Client: What is the starting design, and how does it sit? It is a nanobody against a fungal SET domain-containing protein, with each chain numbered sequentially rather than by an antibody scheme.

Target: MPSNQECETDVNKPLSFNKDLSELVQVLKPLNGEKNFTSKLVSKVHFKAGQIIYPLKGLTLAKKRYTTVQIGENNHIELNSDLVYMNHSCDPSVNVDTDNRFVIAMKDIAPGAELTFFYPTTEWDMDQPFQCWCSHPKCIKEVQGAKYLPKHVFEENKYIFNSHILKLKASE

Starting nanobody: QVQLVETGGGLVQPGGSLRLSCTASGFTTLPAVATWYRQAPGKQRELVAVILYDGKGKNYTDSVRGRFTISRDNTKNMVYLQMNSLKPEDTAVYYCNVQGADSWGQGTQVTVSS

Predicted starting complex, target first:
């Protein structure tokens, strides 16, 4: 289904959501002179597992680049919010659900804890792959997109892939 | 292809109860996030409830919190919505969705009327 109108069926669908994103999360940026620290998005509040953190709204279609999120087999969007600062983790705290159009807590998240997701759940073939330094025992080490994931990562039922990723995988 | 079939709707009096079921097929792995939505005549589809893979992470829109309960049976690939204390404003076609699905089922009509 082509989505040339910013996913118009779902983009303007109201979730009953009365809070501004800035009430819920904060971007932490590197201090002056600090090395090897990237910006990250942290929670200001407690989220319980299963809690919707924020709807994916205000999205605009864009060409793939490092700030975009893939929402279809050939469609990418700009988040147009501080959600763009969510980093990758191989043990993520949130899931970016592009089918239901929200970010959802996968575990309890305390104030100050980082919001992270597993990038290959939305990204098929990333323009700017990078090394993951999370040191989690099952870290995939290279974050390149779902196209390059070993078969067992898909088979272990550990990560929650969006429909466009599953379609692309089936087409290989 | 994931396919979704909703059942359990019907006509019920205010204060009554219904239990909706959603059968999801075409998966090779269990969907991690399952949802119920509803769409009243002339309105946009709105979220009702969300449940995570482990069955413990749940959330609800405010208008149904305390009256509706989402649950799932992963052995049967079923998602349920128990609706108690139904009100006329709950009248809608109810749809399930799961992460990984790219299309809607036909939905099931719930009508709350005296």
């Amino acid at each position: 289904m082509p989505s040339n109108q910013e996913c118009e069926t779902d983009v303007n669908k109201p979730l009953s959501f009365n809070k501004d994103l800035s009430e819920l999360v904060q971007v932490l940026k590197p201090l002056n002179g600090e090395k090897n620290f990237t910006s990250k998005l942290v929670s200001k509040v407690h989220f319980k597992a299963g809690q919707i953190i924020y709807p994916l709204k205000g999205l605009t279609l864009a060409k793939k680049r490092y700030t975009t999120v893939q929402i279809g087999e050939n469609n990418h969007i700009e988040l147009n919010s501080d959600l763009v600062y969510m980093n990758h983790s191989c043990d993520p705290s949130v899931n970016v659900d592009t089918d239901n159009r929200f970010v959802i807590a996968m575990k309890d998240i305390a104030p100050g804890a980082e919001l992270t997701f597993f990038y290959p759940t939305t990204e098929w073939d990333m323009d700017q792959p990078f090394q993951c330094w999370c040191s989690h025992p099952k870290c995939i080490k290279e974050v390149q997109g779902a196209k390059y994931l070993p078969k067992h990562v898909f088979e272990e039922n550990k990560y929650i892939f969006n429909s466009h990723i599953l379609k692309l995988k089936a087409s290989e | 292809q994931v396919q979704l079939v909703e059942t359990g709707g019907g006509l019920v009096q205010p204060g009554g109860s219904l239990r909706l079921s959603c059968t999801a097929s075409g998966f090779t792995t269990l969907p991690a996030v399952a949802t119920w939505y509803r769409q009243a005549p002339g309105k946009q589809r709105e979220l009702v409830a969300v449940i995570l893979y482990d069955g413990k992470g749940k959330n609800y829109t405010d208008s149904v919190r305390g009256r509706f309960t989402i649950s799932r049976d992963n052995t049967k690939n079923m998602v349920y919505l128990q609706m108690n204390s139904l009100k006329p404003e709950d009248t809608a076609v109810y749809y399930c969705n799961v992460q990984g699905a790219d299309s809607w089922g036909q939905g099931t009509q719930v009508t709350v009327s005296s």

Consultant: Every structure here, and every gain, loss or tie, is a computed estimate rather than a measurement. In CDR2, the nanobody's L52 rests against target A49, G50, I104 and M106. In CDR3, its Q99 hydrogen bonds to target N95 and N162, its G100 backbone bonds to target D99, and its D102 forms a salt bridge with target K167. Nanobody Y37 and N97 both bond to target N100, while A32 in CDR1 lies against target I160.

Client: With that as the reference, what does the first trial, L52Y, do?

Consultant: It ranks far worse. Leucine fits against a largely nonpolar patch formed by target A49, G50, I104 and M106, but with tyrosine no reliable pose emerges. The long, rigid ring is probably too much for that space.

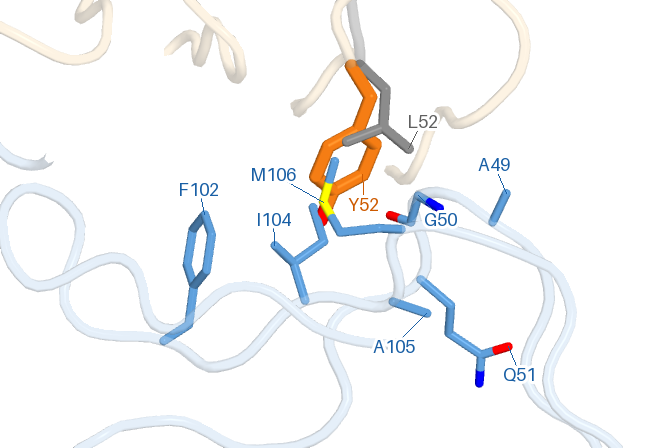
L52Y laid onto the earlier pose near target A49, G50, I104 and M106, with the old side chain gray, the new one orange and target residues blue. Here and below, any dashes link polar atoms that lie close in one sampled model; the text goes by what most predictions agree on, which may be fewer bonds.

Client: What about D102G in CDR3?

Consultant: The calculation favors it, and it becomes the reference. The salt bridge to target K167 goes, and glycine only grazes S163 and K167, while nanobody L30 gains contact with target N157. An exposed salt bridge can be worth little in water, and glycine may let the loop settle more comfortably.

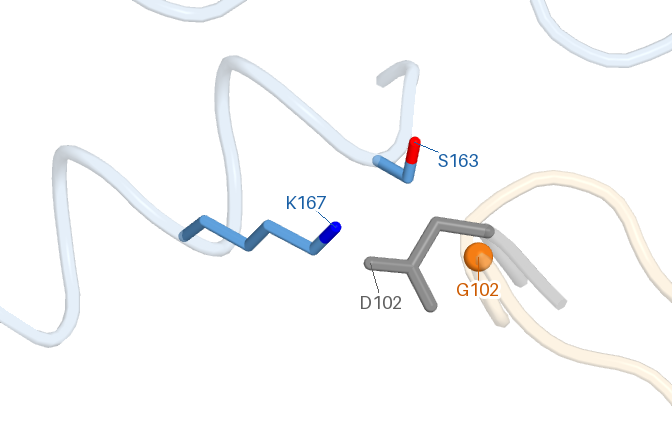
D102G beside target S163 and K167.

Client: And G100T in the same loop?

Consultant: That ranks worse. Threonine reaches target L166, but the backbone hydrogen bond to target D99 disappears, as does the nanobody's L30 contact. A branched side chain may hinder the backbone shape that this bond needs.

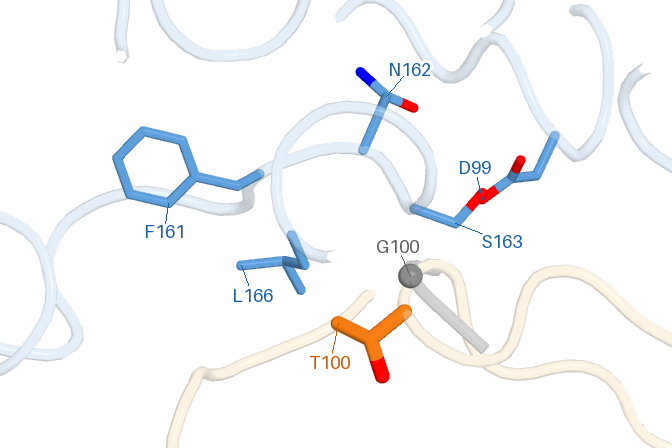
G100T with target D99, N162 and L166.

Client: How does G102P fare?

Consultant: It is computed to be unfavorable. Glycine's light touch on target S163 and K167 gives way to no consistent contact, and nanobody L30 again leaves target N157. Proline restricts the backbone, so flexibility may be what helps here.

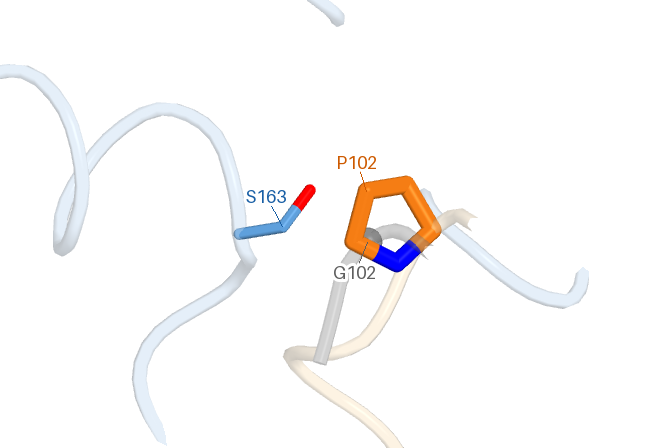
G102P near target S163.

Client: Suppose L30E in CDR1 is combined with L52R.

Consultant: The pair ranks far lower. Two leucines, one against target N157 and one on the I104 and M106 patch, become charged, and the complex cannot be placed with confidence. Burying arginine on a nonpolar surface is a plausible cost, but the two effects cannot be separated.

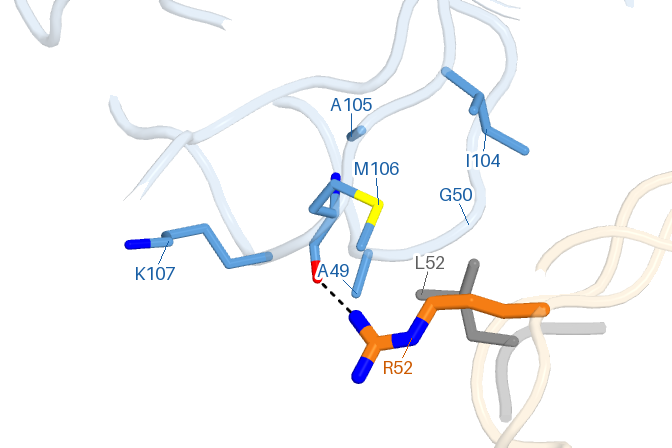
L52R near target A49, G50, I104 and M106.

Client: What happens with P31G in CDR1?

Consultant: It ranks far better and is carried forward. Proline has no stable target contact, and glycine itself only brushes target Y159. The gains come at other nanobody residues: A32 forms a backbone-to-backbone hydrogen bond with Y159, and both A32 and Y53 pack against that residue. The contacts of nanobody L30 with target N157 and Q99 with target I160 are lost. Removing proline's constraint seems to let CDR1 meet this target helix more closely.

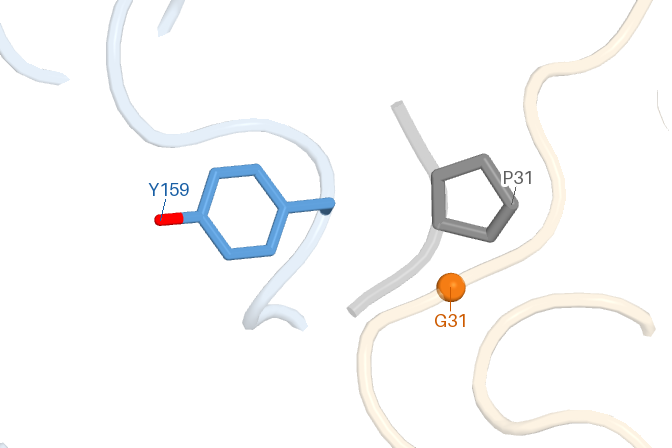
P31G beside target Y159.

Client: How about A32G together with K58L?

Consultant: The calculation disfavors the pair. Nanobody position 32 loses its bond and packing with target Y159 and only skims I160, and nanobody Y53 leaves Y159 too. In CDR2, position 58 makes only marginal contact with target A49 and G50 either way. That points toward the missing alanine methyl, though this trial does not isolate it.

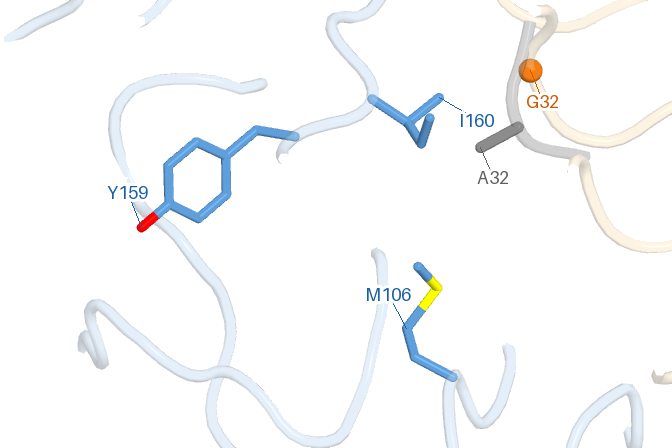
A32G with target M106, Y159 and I160.

Client: And A32T alone?

Consultant: It ranks far worse. The same links to target Y159 vanish, and nanobody N97 also loses its hydrogen bonds to target D99 and N100. Threonine's branch may be too bulky where the two backbones approach, shifting the nanobody enough to disturb CDR3.

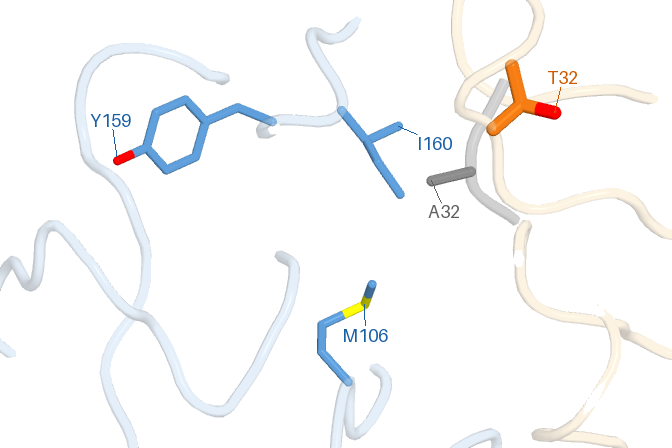
A32T near target M106, Y159 and I160.

Client: What does L52V do?

Consultant: It ranks about level, so the reference keeps leucine. The shorter valine holds target I104 and M106 but gives up A49 and G50, and nanobody N97 loses its bond to the target D99 backbone. Covering the two large hydrophobic side chains appears to be the main job.

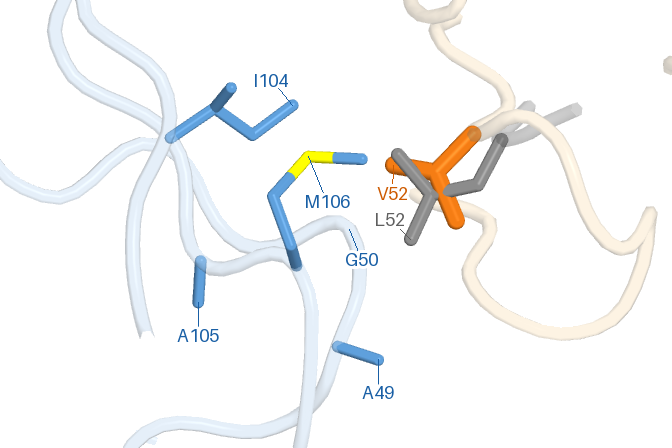
L52V with target A49, G50, I104 and M106.

Client: And L52T?

Consultant: That is computed to be strongly unfavorable. Threonine no longer packs against target I104 and M106, and merely grazes A49, G50 and A105. Nanobody A32 and Y53 also lose target Y159, despite some new packing elsewhere. Threonine is close to valine in shape, with a hydroxyl replacing a methyl, so polarity is the likely problem.

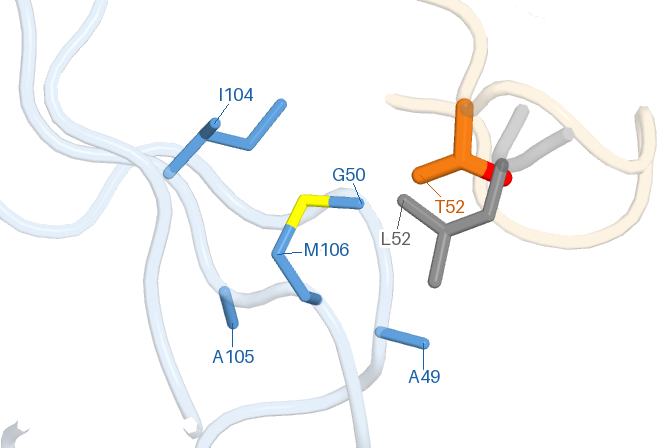
L52T with target A49, G50, I104, A105 and M106.

Client: How does Q99R in CDR3 come out?

Consultant: It ranks much lower. Glutamine bonds to target N95 and N162 and lies against D97, whereas arginine only packs on L166. Nanobody T35 and Y37 lose their bonds to target N100, and N97 loses its bond to target D99. Even with acidic residues nearby, this site seems to prefer a neutral amide of the right length.

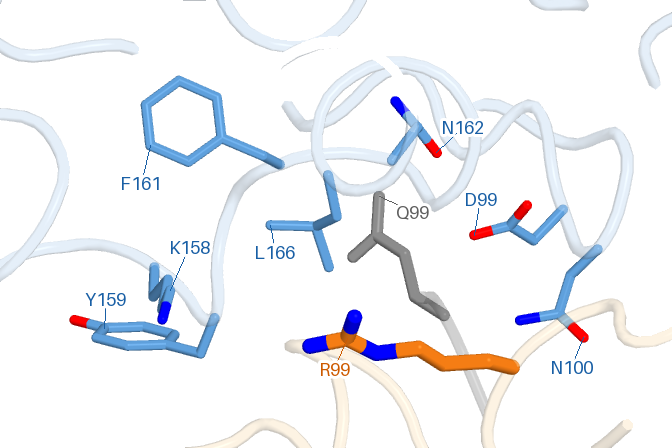
Q99R with target D99, N100, N162 and L166.

Client: What about L52I with G57S, both in CDR2?

Consultant: Together they are favored by the calculation, and both enter the reference. Isoleucine keeps all four of leucine's target partners, and serine packs against target A49, which glycine hardly reaches. Nanobody T28 gains a hydrogen bond to target K158 and V50 meets the target's own I52, while nanobody N59 leaves target Q51. The fit may be snugger, but neither change can take the credit alone.

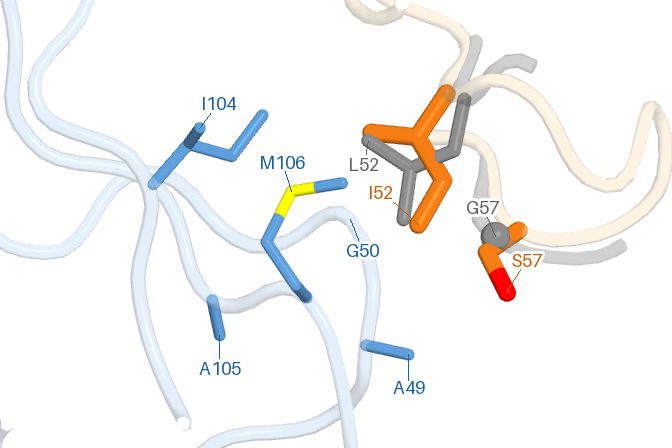
L52I and G57S with target A49, G50, I104 and M106.

Client: What is the effect of N97F in CDR3?

Consultant: The ranking is essentially unchanged, and asparagine stays. Its hydrogen bonds to target D99 and N100 give way to phenylalanine packing on those same residues, and the bond from nanobody T28 to target K158 drops out. Surface contact apparently compensates for polar contact here.

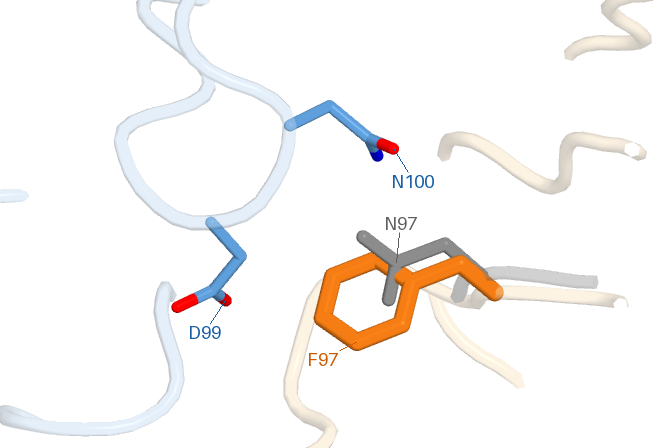
N97F beside target D99 and N100.

Client: And T35N in CDR1?

Consultant: It is heavily disfavored by the calculation. Asparagine still bonds to target N100 but loses threonine's packing against N100 and F102. Nanobody L47 picks up target F102, while the bonds from nanobody T28 to K158 and N97 to D99 go. Threonine probably suits this spot because it offers both a hydroxyl for the bond and a methyl for the aromatic ring.

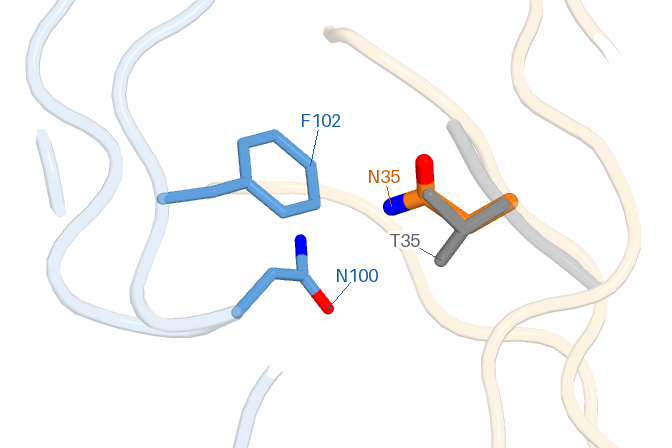
T35N beside target N100 and F102.

Client: How does Y53F in CDR2 compare?

Consultant: It ranks about the same, and the reference keeps tyrosine. Either ring packs against target Y159, so the hydroxyl looks dispensable. Nanobody T28 again loses target K158, which suggests that this bond counts for little.

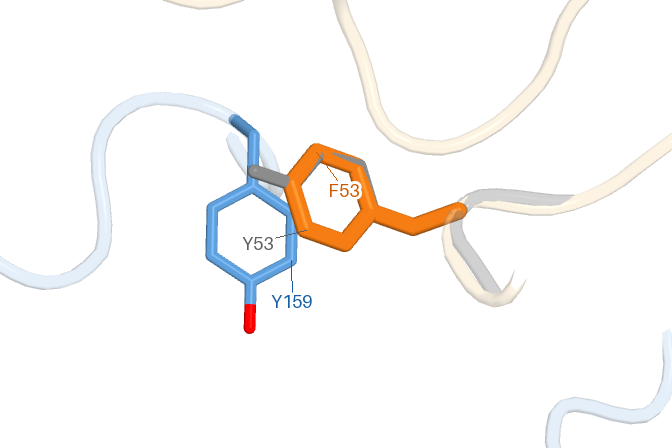
Y53F beside target Y159.

Client: What about V33W in CDR1?

Consultant: That ranks far worse. Valine nestles against F102 and I104 on a target strand, and with tryptophan the prediction finds no dependable pose. Although the surface is hydrophobic, it probably lacks room for so large a ring system.

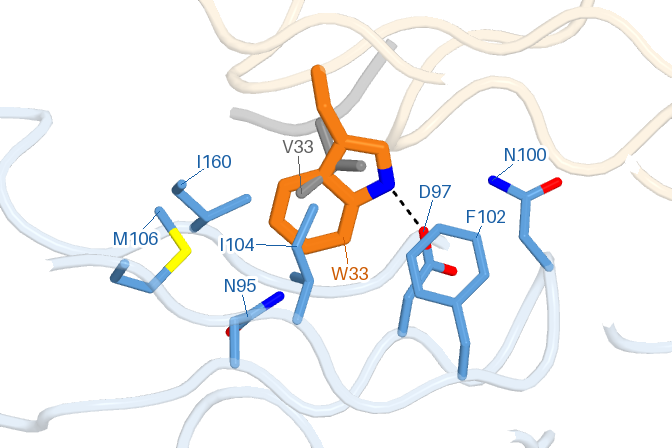
V33W near target N100, F102, I104 and M106.

Client: And G100R?

Consultant: It is computed to be highly unfavorable. Glycine bonds through its backbone to target D99, while the arginine variant has no convincing pose to inspect. Since threonine also ranks worse here, limited space or a backbone shape suited to glycine is a reasonable inference.

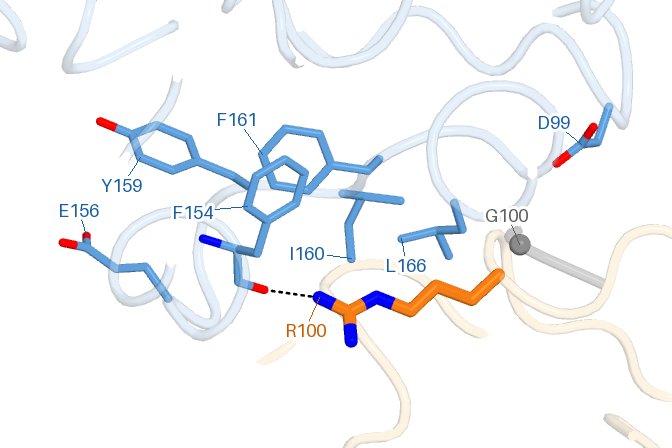
G100R with target D99, Y159, F161 and L166.

Client: What does A32P do?

Consultant: It ranks lower. Proline packs against target I160 but gives up alanine's bond and packing with Y159, and the nanobody's Y53 and T28 contacts go as well. Proline has no backbone NH and constrains the loop, either of which could matter. All three replacements tried here lose Y159, suggesting a close fit for alanine.

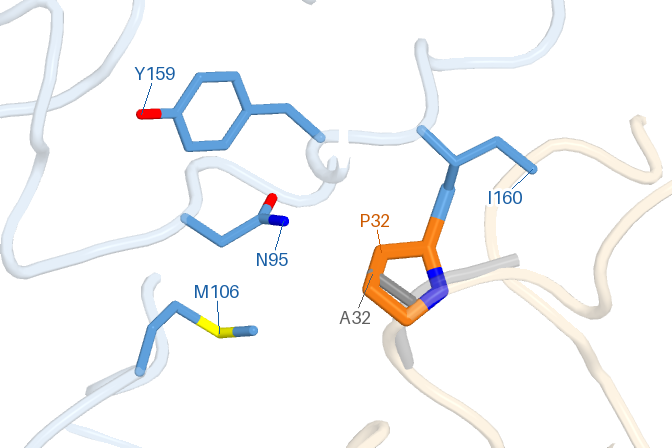
A32P with target M106, Y159 and I160.

Client: Which design ranks highest overall?

Consultant: The one carrying P31G, L52I, G57S and D102G. It ranks far better than the start, and its interface is predicted with confidence, although real binding remains unknown.

Final nanobody: QVQLVETGGGLVQPGGSLRLSCTASGFTTLGAVATWYRQAPGKQRELVAVIIYDGKSKNYTDSVRGRFTISRDNTKNMVYLQMNSLKPEDTAVYYCNVQGAGSWGQGTQVTVSS

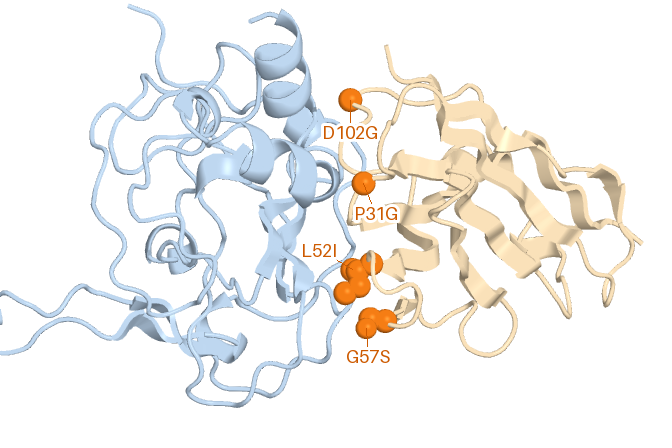
The whole final complex, with the target pale blue, the nanobody pale orange and the side chains that differ from the start as orange spheres.

Client: So what does this target want from a binder?

Consultant: The predictions favor three areas of contact. The target's hydrophobic surface at F102, I104 and M106 suits modest aliphatic side chains: valine at nanobody position 33, and isoleucine, leucine or valine at 52, with isoleucine ranking best when paired with S57. Target Y159 is best met by a flexible G31, a small A32 that allows the backbone bond, and an aromatic ring at nanobody position 53.

The polar area around target N95, D99, N100 and N162 is served by nanobody T35, Y37, Q99 and G100, with either asparagine or phenylalanine at 97. Glycine is preferred at nanobody position 102, even at the price of a salt bridge.

On the nanobody, the predictions argue against large rings at 33 and 52, polar side chains at 52, asparagine at 35, arginine at 99, added bulk at 32 and 100, and proline at 31, 32 or 102.